Substitutions in a minibinder against dihydroneopterin aldolase

The target is dihydroneopterin aldolase from Thermoprotei. Its site combines a helical surface, bearing both hydrophobic and charged side chains, with adjoining loops.

Target sequence: MTDRAAKYFTTKATERDRAVFEAGLALGMVVHQFTGIPLRSNEDAEMLERLIERSILSQPYRTRAKVAIKRRFDHKPEDPYDYSTLKTSDLDVLVEVRYGRFVVRARLRRVEELDFNLAYIEDIEEV

Starting minibinder, 83 residues: SKKEEEEKKVRSALKKVAAEGADGDPEDAKLMLKVFDMMVDVFGMDEDDVKAVAELESVDEKFQWAAKAMSQYRAKNYGGDFN

Predicted starting complex, target first:
Amino acid sequence: MTDRAAKYFTTKATERDRAVFEAGLALGMVVHQFTGIPLRSNEDAEMLERLIERSILSQPYRTRAKVAIKRRFDHKPEDPYDYSTLKTSDLDVLVEVRYGRFVVRARLRRVEELDFNLAYIEDIEEV
Amino acid sequence: SKKEEEEKKVRSALKKVAAEGADGDPEDAKLMLKVFDMMVDVFGMDEDDVKAVAELESVDEKFQWAAKAMSQYRAKNYGGDFN
Repeated sequence: MTDRAAKYFTTKATERDRAVFEAGLALGMVVHQFTGIPLRSNEDAEMLERLIERSILSQPYRTRAKVAIKRRFDHKPEDPYDYSTLKTSDLDVLVEVRYGRFVVRARLRRVEELDFNLAYIEDIEEV
Repeated sequence: SKKEEEEKKVRSALKKVAAEGADGDPEDAKLMLKVFDMMVDVFGMDEDDVKAVAELESVDEKFQWAAKAMSQYRAKNYGGDFN
């Protein structure tokens, strides 16, 4: 693993800190880049799940991605301009990041108890 | 109609782009084609867009192009996330 960016980080930031930071960035990227995209059908949602997963995995240190869009459509609209849009509350995203000896699993999902779309660290493992 | 003929040409070209861009991986080809179908249906992908995506060297570059295009085109044309 070659990390040309390491010199820009404070020496106080551990590999564990870096893994957490990268996992947070991955979740933020999904919200920033993909919310607001039209959704017309379950097929669109399934395609977007795979596209978002691939987009996450195309960047360094991201070793696993699982994306579920929690929106279901009864019928595909006949008018292509009659659509809804992907909202953050529709997303359940899991990302695993490995940096050095650390693997971080982070998740973005709707937490009904909090009435909030929460991004959080679900687990940190040293390997 | 002329628009239907142009769309048919764009879709035909995109089938070739998906097949070639997937570099022999059938799952990548299937995903790329579904992405392109949405780009045509919703975002109005045209011949210039086909040319731009076809010139990209890697499958990852093509997927990243599509994801970025959806975000930018959405903001411009569908009002969701205007700056």

Binder helices 2 and 4 cover target F34, I37, P38, M47 and L51, and form salt bridges with target R40 and R54. All structures and effects described here are computed, and none is confirmed by experiment. Each variant carries substitutions in the binder and is compared with the template, the best design up to that point.

(1) R74→K leaves predicted binding about the same. In helix 4, the arginine rests against target G36, whereas lysine also touches T35 and I37 and hydrogen-bonds to the backbone of H32 and T35. The added contacts bring no clear benefit, and the template keeps arginine.

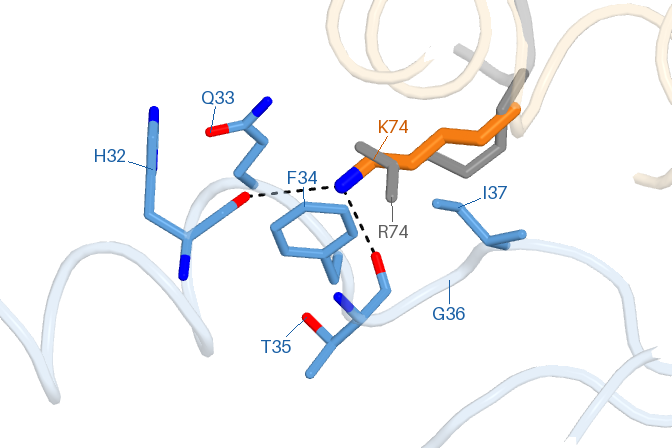
R74→K near target H32, T35, G36 and I37, with the old side chain gray, the new one orange and target residues blue. Only one of the repeated predictions is pictured each time, with dashes for its possible hydrogen bonds; the text goes by what most predictions agree on, which may be fewer bonds.

(2) V35→L is predicted to weaken binding. Both side chains reach from helix 2 to target M47 and L51, and binder Y78 gains a hydrogen bond to target Y83. These contacts do not explain the loss, though leucine may fit the space less well. Valine stays.

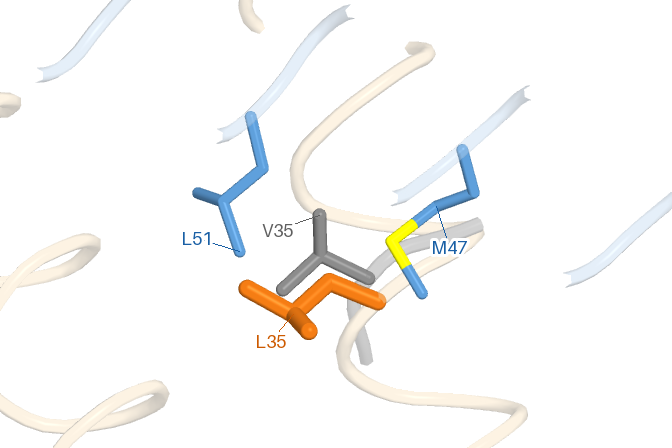
V35→L beside target M47 and L51.

(3) With K68→N and R74→K, the modelled interface improves. In helix 4, K68 only grazes target Q33, but N68 hydrogen-bonds to it, while K74 bonds to the target backbone at H32, Q33 and T35. Since R74→K alone is neutral, the gain probably depends on N68, by itself or with K74. Both enter the template.

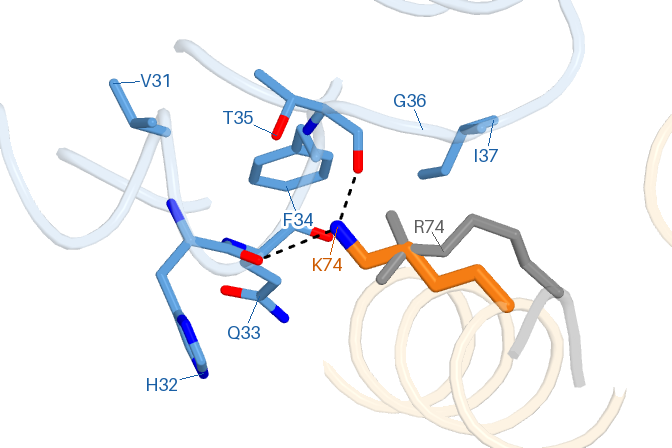
R74→K beside target H32, Q33, T35 and G36.

(4) L31→Q gives a predicted loss and is dropped. The helix 2 leucine lies against target M47 and R50, while glutamine only brushes R54. The polar side chain appears to give up useful nonpolar packing.

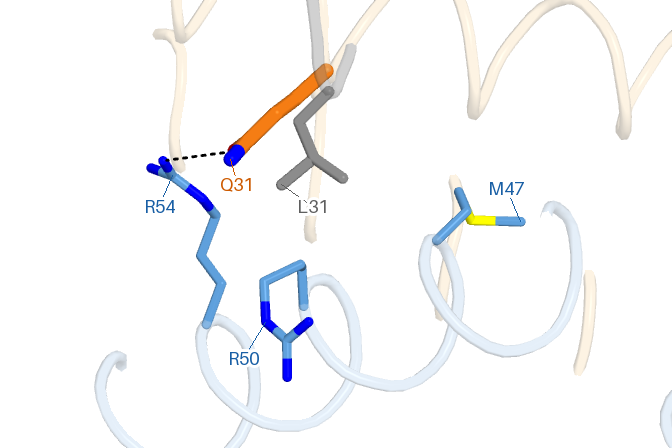
L31→Q with target M47, R50 and R54.

(5) L31→D with Q64→R is predicted to weaken binding greatly. In the template, L31 contacts target M47 and R50, and Q64 in helix 4 hydrogen-bonds to target S55 and S58. The variant cannot be placed reliably on the target, so its contacts are unknown. Neither substitution can be singled out, and neither is kept.

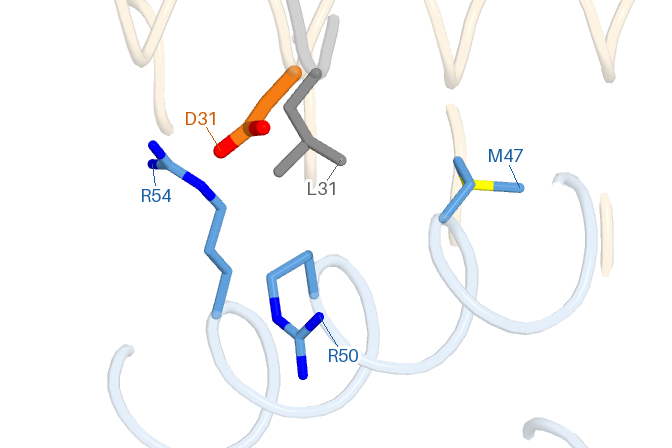
L31→D with target M47, R50 and R54.

(6) K34→I causes a large predicted loss, and lysine remains. Either residue at this helix 2 position touches target M47. Binder K74 loses its hydrogen bond to the backbone of target Q33, but that alone hardly explains an effect this large.

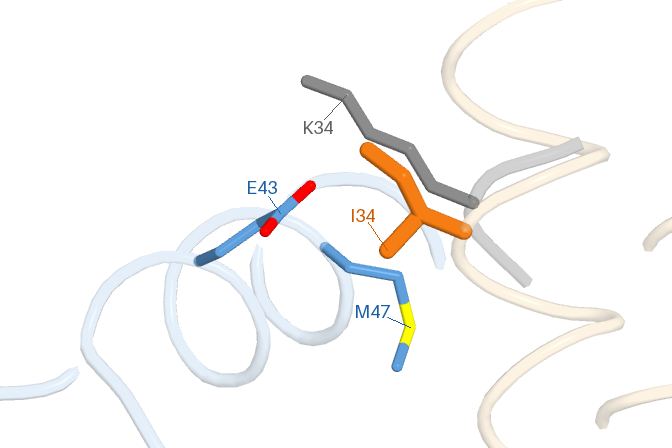
K34→I near target E43 and M47.

(7) Y78→F makes little difference to the modelled interface. The helix 4 tyrosine hydrogen-bonds to target Y83, while phenylalanine, lacking the hydroxyl, makes no lasting contact. That bond seems dispensable, although the template retains tyrosine.

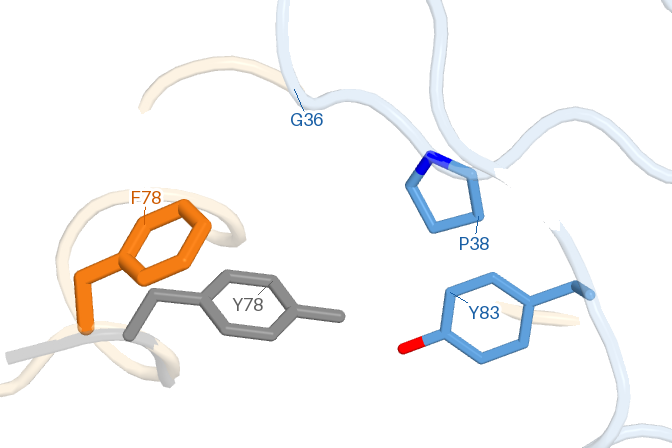
Y78→F near target G36, P38 and Y83.

(8) With L31→E and V35→T, the modelled interface deteriorates. E31 trades packing against target M47 and R50 for a salt bridge to R54, and T35 keeps target M47 but loses L51. Some packing is gained elsewhere, but binder D60 loses its own bridge to R54, and N68 its bond to target Q33. Reduced hydrophobic cover and competition for R54 may both contribute. The pair is discarded.

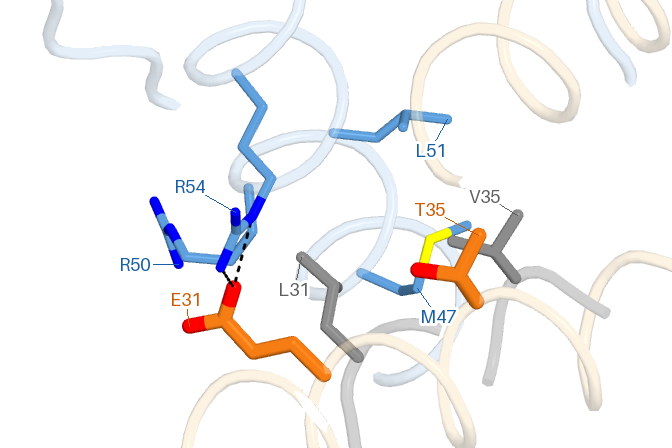
L31→E and V35→T with target M47, R50, L51 and R54.

(9) D28→N is predicted to be roughly neutral. A salt bridge from helix 2 to target R54 becomes a hydrogen bond, suggesting that an uncharged polar partner suffices here. The template is unchanged.

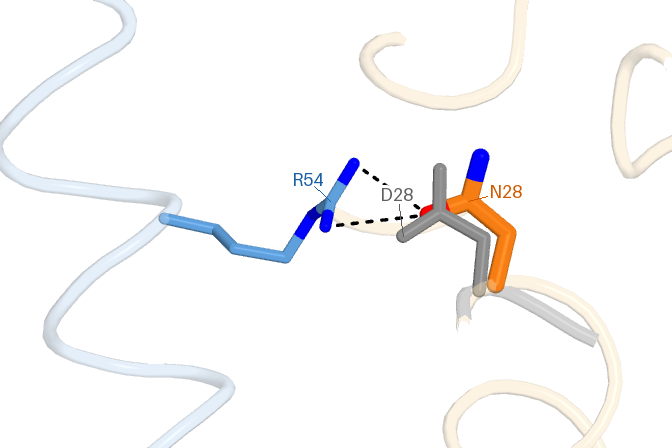
D28→N beside target R54.

(10) K74→F sharply weakens predicted binding, and lysine stays. The lysine's ammonium group bonds to the target backbone at H32, Q33 and T35, which a phenyl ring cannot do. This plausibly accounts for the loss, although the variant has no dependable modelled placement.

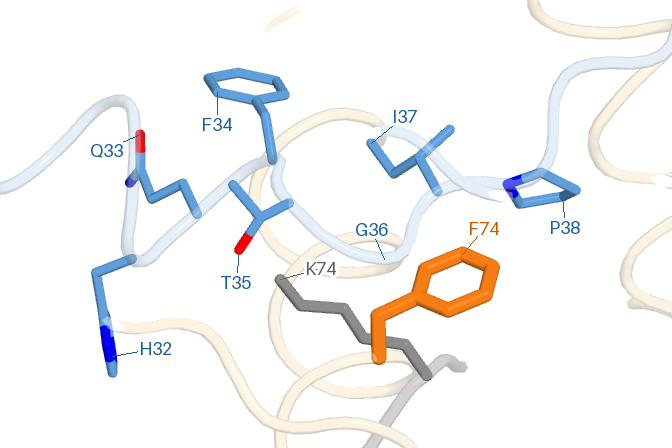
K74→F with the target segment from H32 to P38.

(11) M38→Y is predicted to strengthen binding. The helix 2 methionine touches target M47; tyrosine preserves this contact, adds D44 and hydrogen-bonds to the backbone of target P38. Its ring and hydroxyl appear to span the target's helix and loop, outweighing the loss of the bond between binder N68 and target Q33. Y38 joins the template.

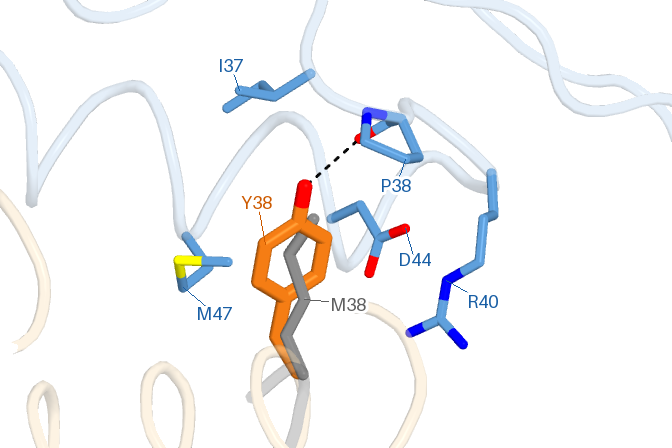
M38→Y among target P38, D44 and M47.

(12) Y38→I produces a large predicted loss. Isoleucine still meets target D44 and M47 but cannot supply the bond to the P38 backbone, and binder Y73 also loses contact with that proline. Although other packing shifts too, the result supports a role for tyrosine's reach and hydroxyl. Y38 is retained.

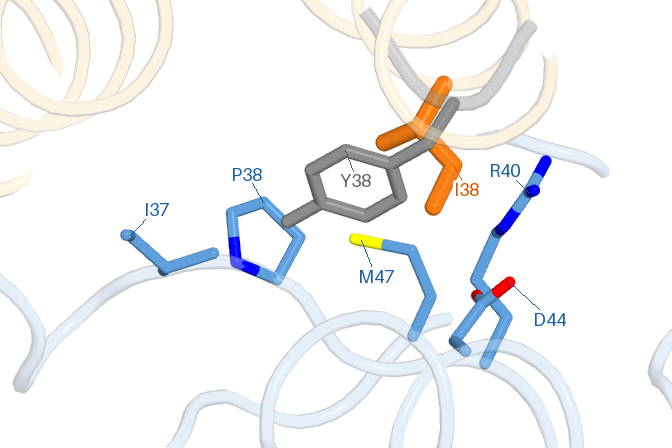
Y38→I among target P38, D44 and M47.

(13) D28→W with F82→Y weakens predicted binding. W28 lies against target R54 without the former salt bridge, and binder loop position 82 loses its faint contact with target H32. New contacts elsewhere apparently do not compensate. Because D28→N is tolerated, lost charge alone is an unlikely cause. Neither substitution is adopted.

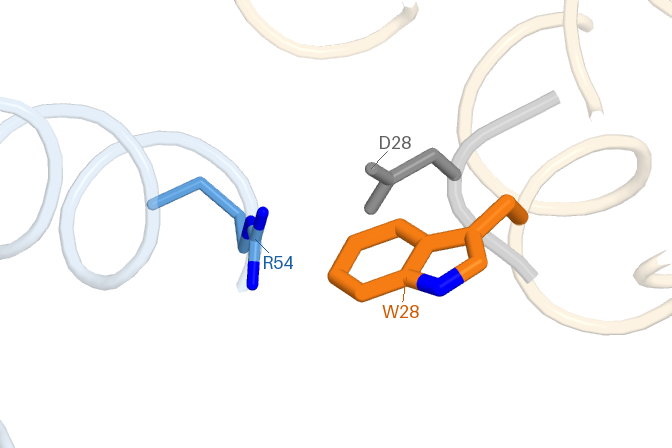
D28→W beside target R54.

(14) With L31→W and F63→Y, the modelled interface deteriorates severely. In the template, L31 covers target M47 and R50, and F63 in helix 4 covers target L51 and R54. The larger replacements may crowd this helix, but the variant's position is too uncertain to tell. The template stands.

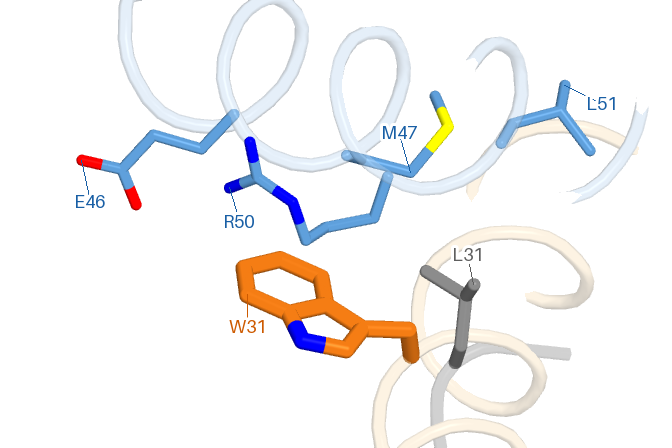
L31→W near target E46, M47, R50 and L51.

(15) M70→W with Y73→M, both in helix 4, gives a predicted loss. M70 contacts target F34, I37 and L51; tryptophan leaves L51, adds G36 and P38, and bonds to the T35 backbone. M73 gives up the tyrosine's contacts with target I37 and P38. The binder shifts and its D41 loses the salt bridge to target R40, suggesting a poorer overall fit. Both substitutions are dropped.

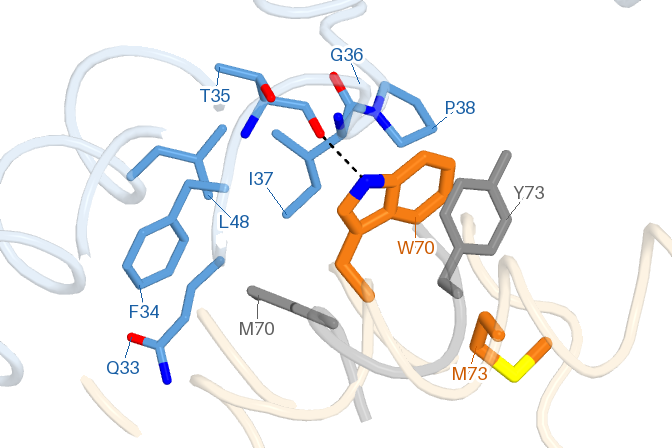
M70→W and Y73→M with target F34, T35, G36, I37 and P38.

(16) D41→G with F63→W is predicted to weaken binding greatly. Glycine removes the salt bridge to target R40 and may destabilize helix 2, while W63 keeps target R54 but loses L51. Either change could be responsible, and neither is carried forward.

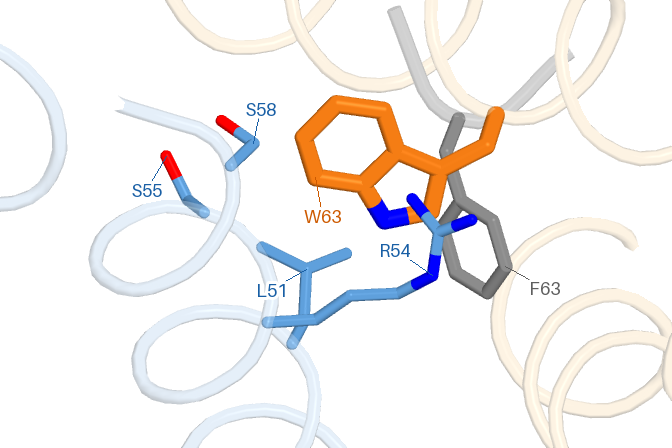
F63→W near target L51, R54, S55 and S58.

(17) Y73→F leaves predicted binding essentially level. The ring keeps its contact with target P38 but loses I37, so the hydroxyl appears to matter little. Tyrosine remains in the template.

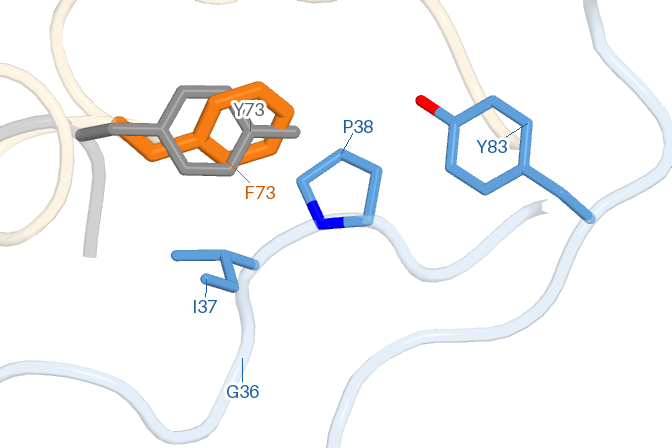
Y73→F near target I37, P38 and Y83.

(18) G21→A yields a predicted gain and is adopted. Neither residue, in helix 1, makes a persistent target contact. Elsewhere some packing is lost, but binder Q64 gains a hydrogen bond to target S55, and A67 gains a backbone hydrogen bond to target Q33 and contact with F34. The effect is presumably indirect, perhaps because alanine stabilizes a helix better than glycine.

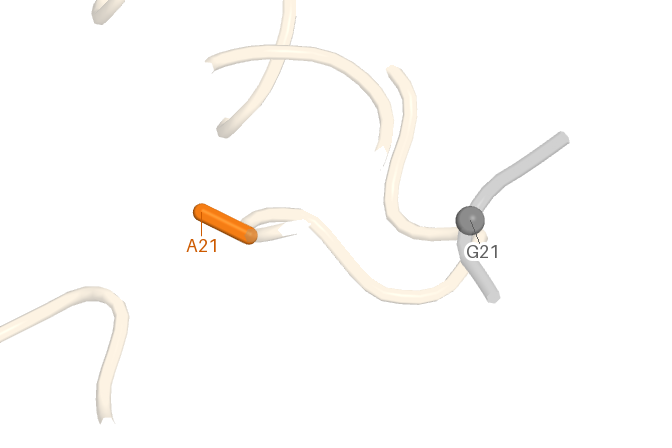
G21→A, with the previous binder superimposed on the new pose.

The best design is variant 18, which carries G21→A, M38→Y, K68→N and R74→K and is predicted to bind far better than the starting minibinder.

Final sequence: SKKEEEEKKVRSALKKVAAEAADGDPEDAKLMLKVFDYMVDVFGMDEDDVKAVAELESVDEKFQWAANAMSQYKAKNYGGDFN

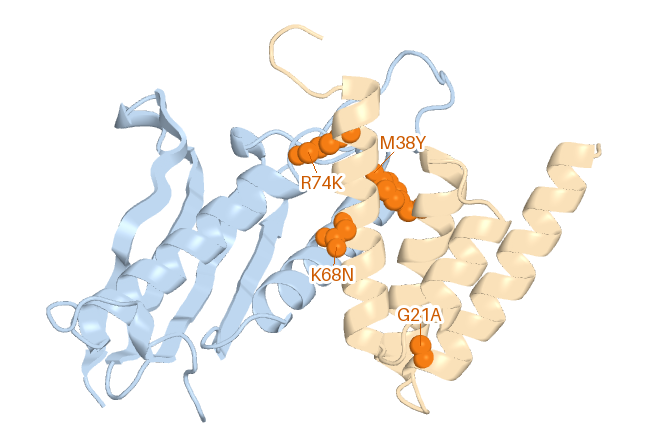
The final complex, with the target pale blue, the binder pale orange and side chains that differ from the start as orange spheres.

Against this target, the predictions favor a closely fitted hydrophobic centre, with binder L31, V35, F63 and M70 covering the surface around target M47 and L51. Every variant that makes these positions bulkier or more polar fares worse, although only L31→Q and V35→L are tested alone. At neighbouring binder position 34, lysine is strongly preferred to isoleucine.

Around this centre, the predictions favor hydrogen bond donors: tyrosine at 38 for the backbone of target P38, lysine at 74 for the backbone of target H32, Q33 and T35, and probably asparagine at 68 for Q33. Isoleucine at 38 and phenylalanine at 74 are strongly disfavored. Binder aspartates 28, 41 and 60 pair with target R54 and R40, though asparagine serves about as well at 28, and the hydroxyls of binder Y73 and Y78 each appear optional. Away from the interface, the predictions favor alanine over glycine at position 21 of helix 1.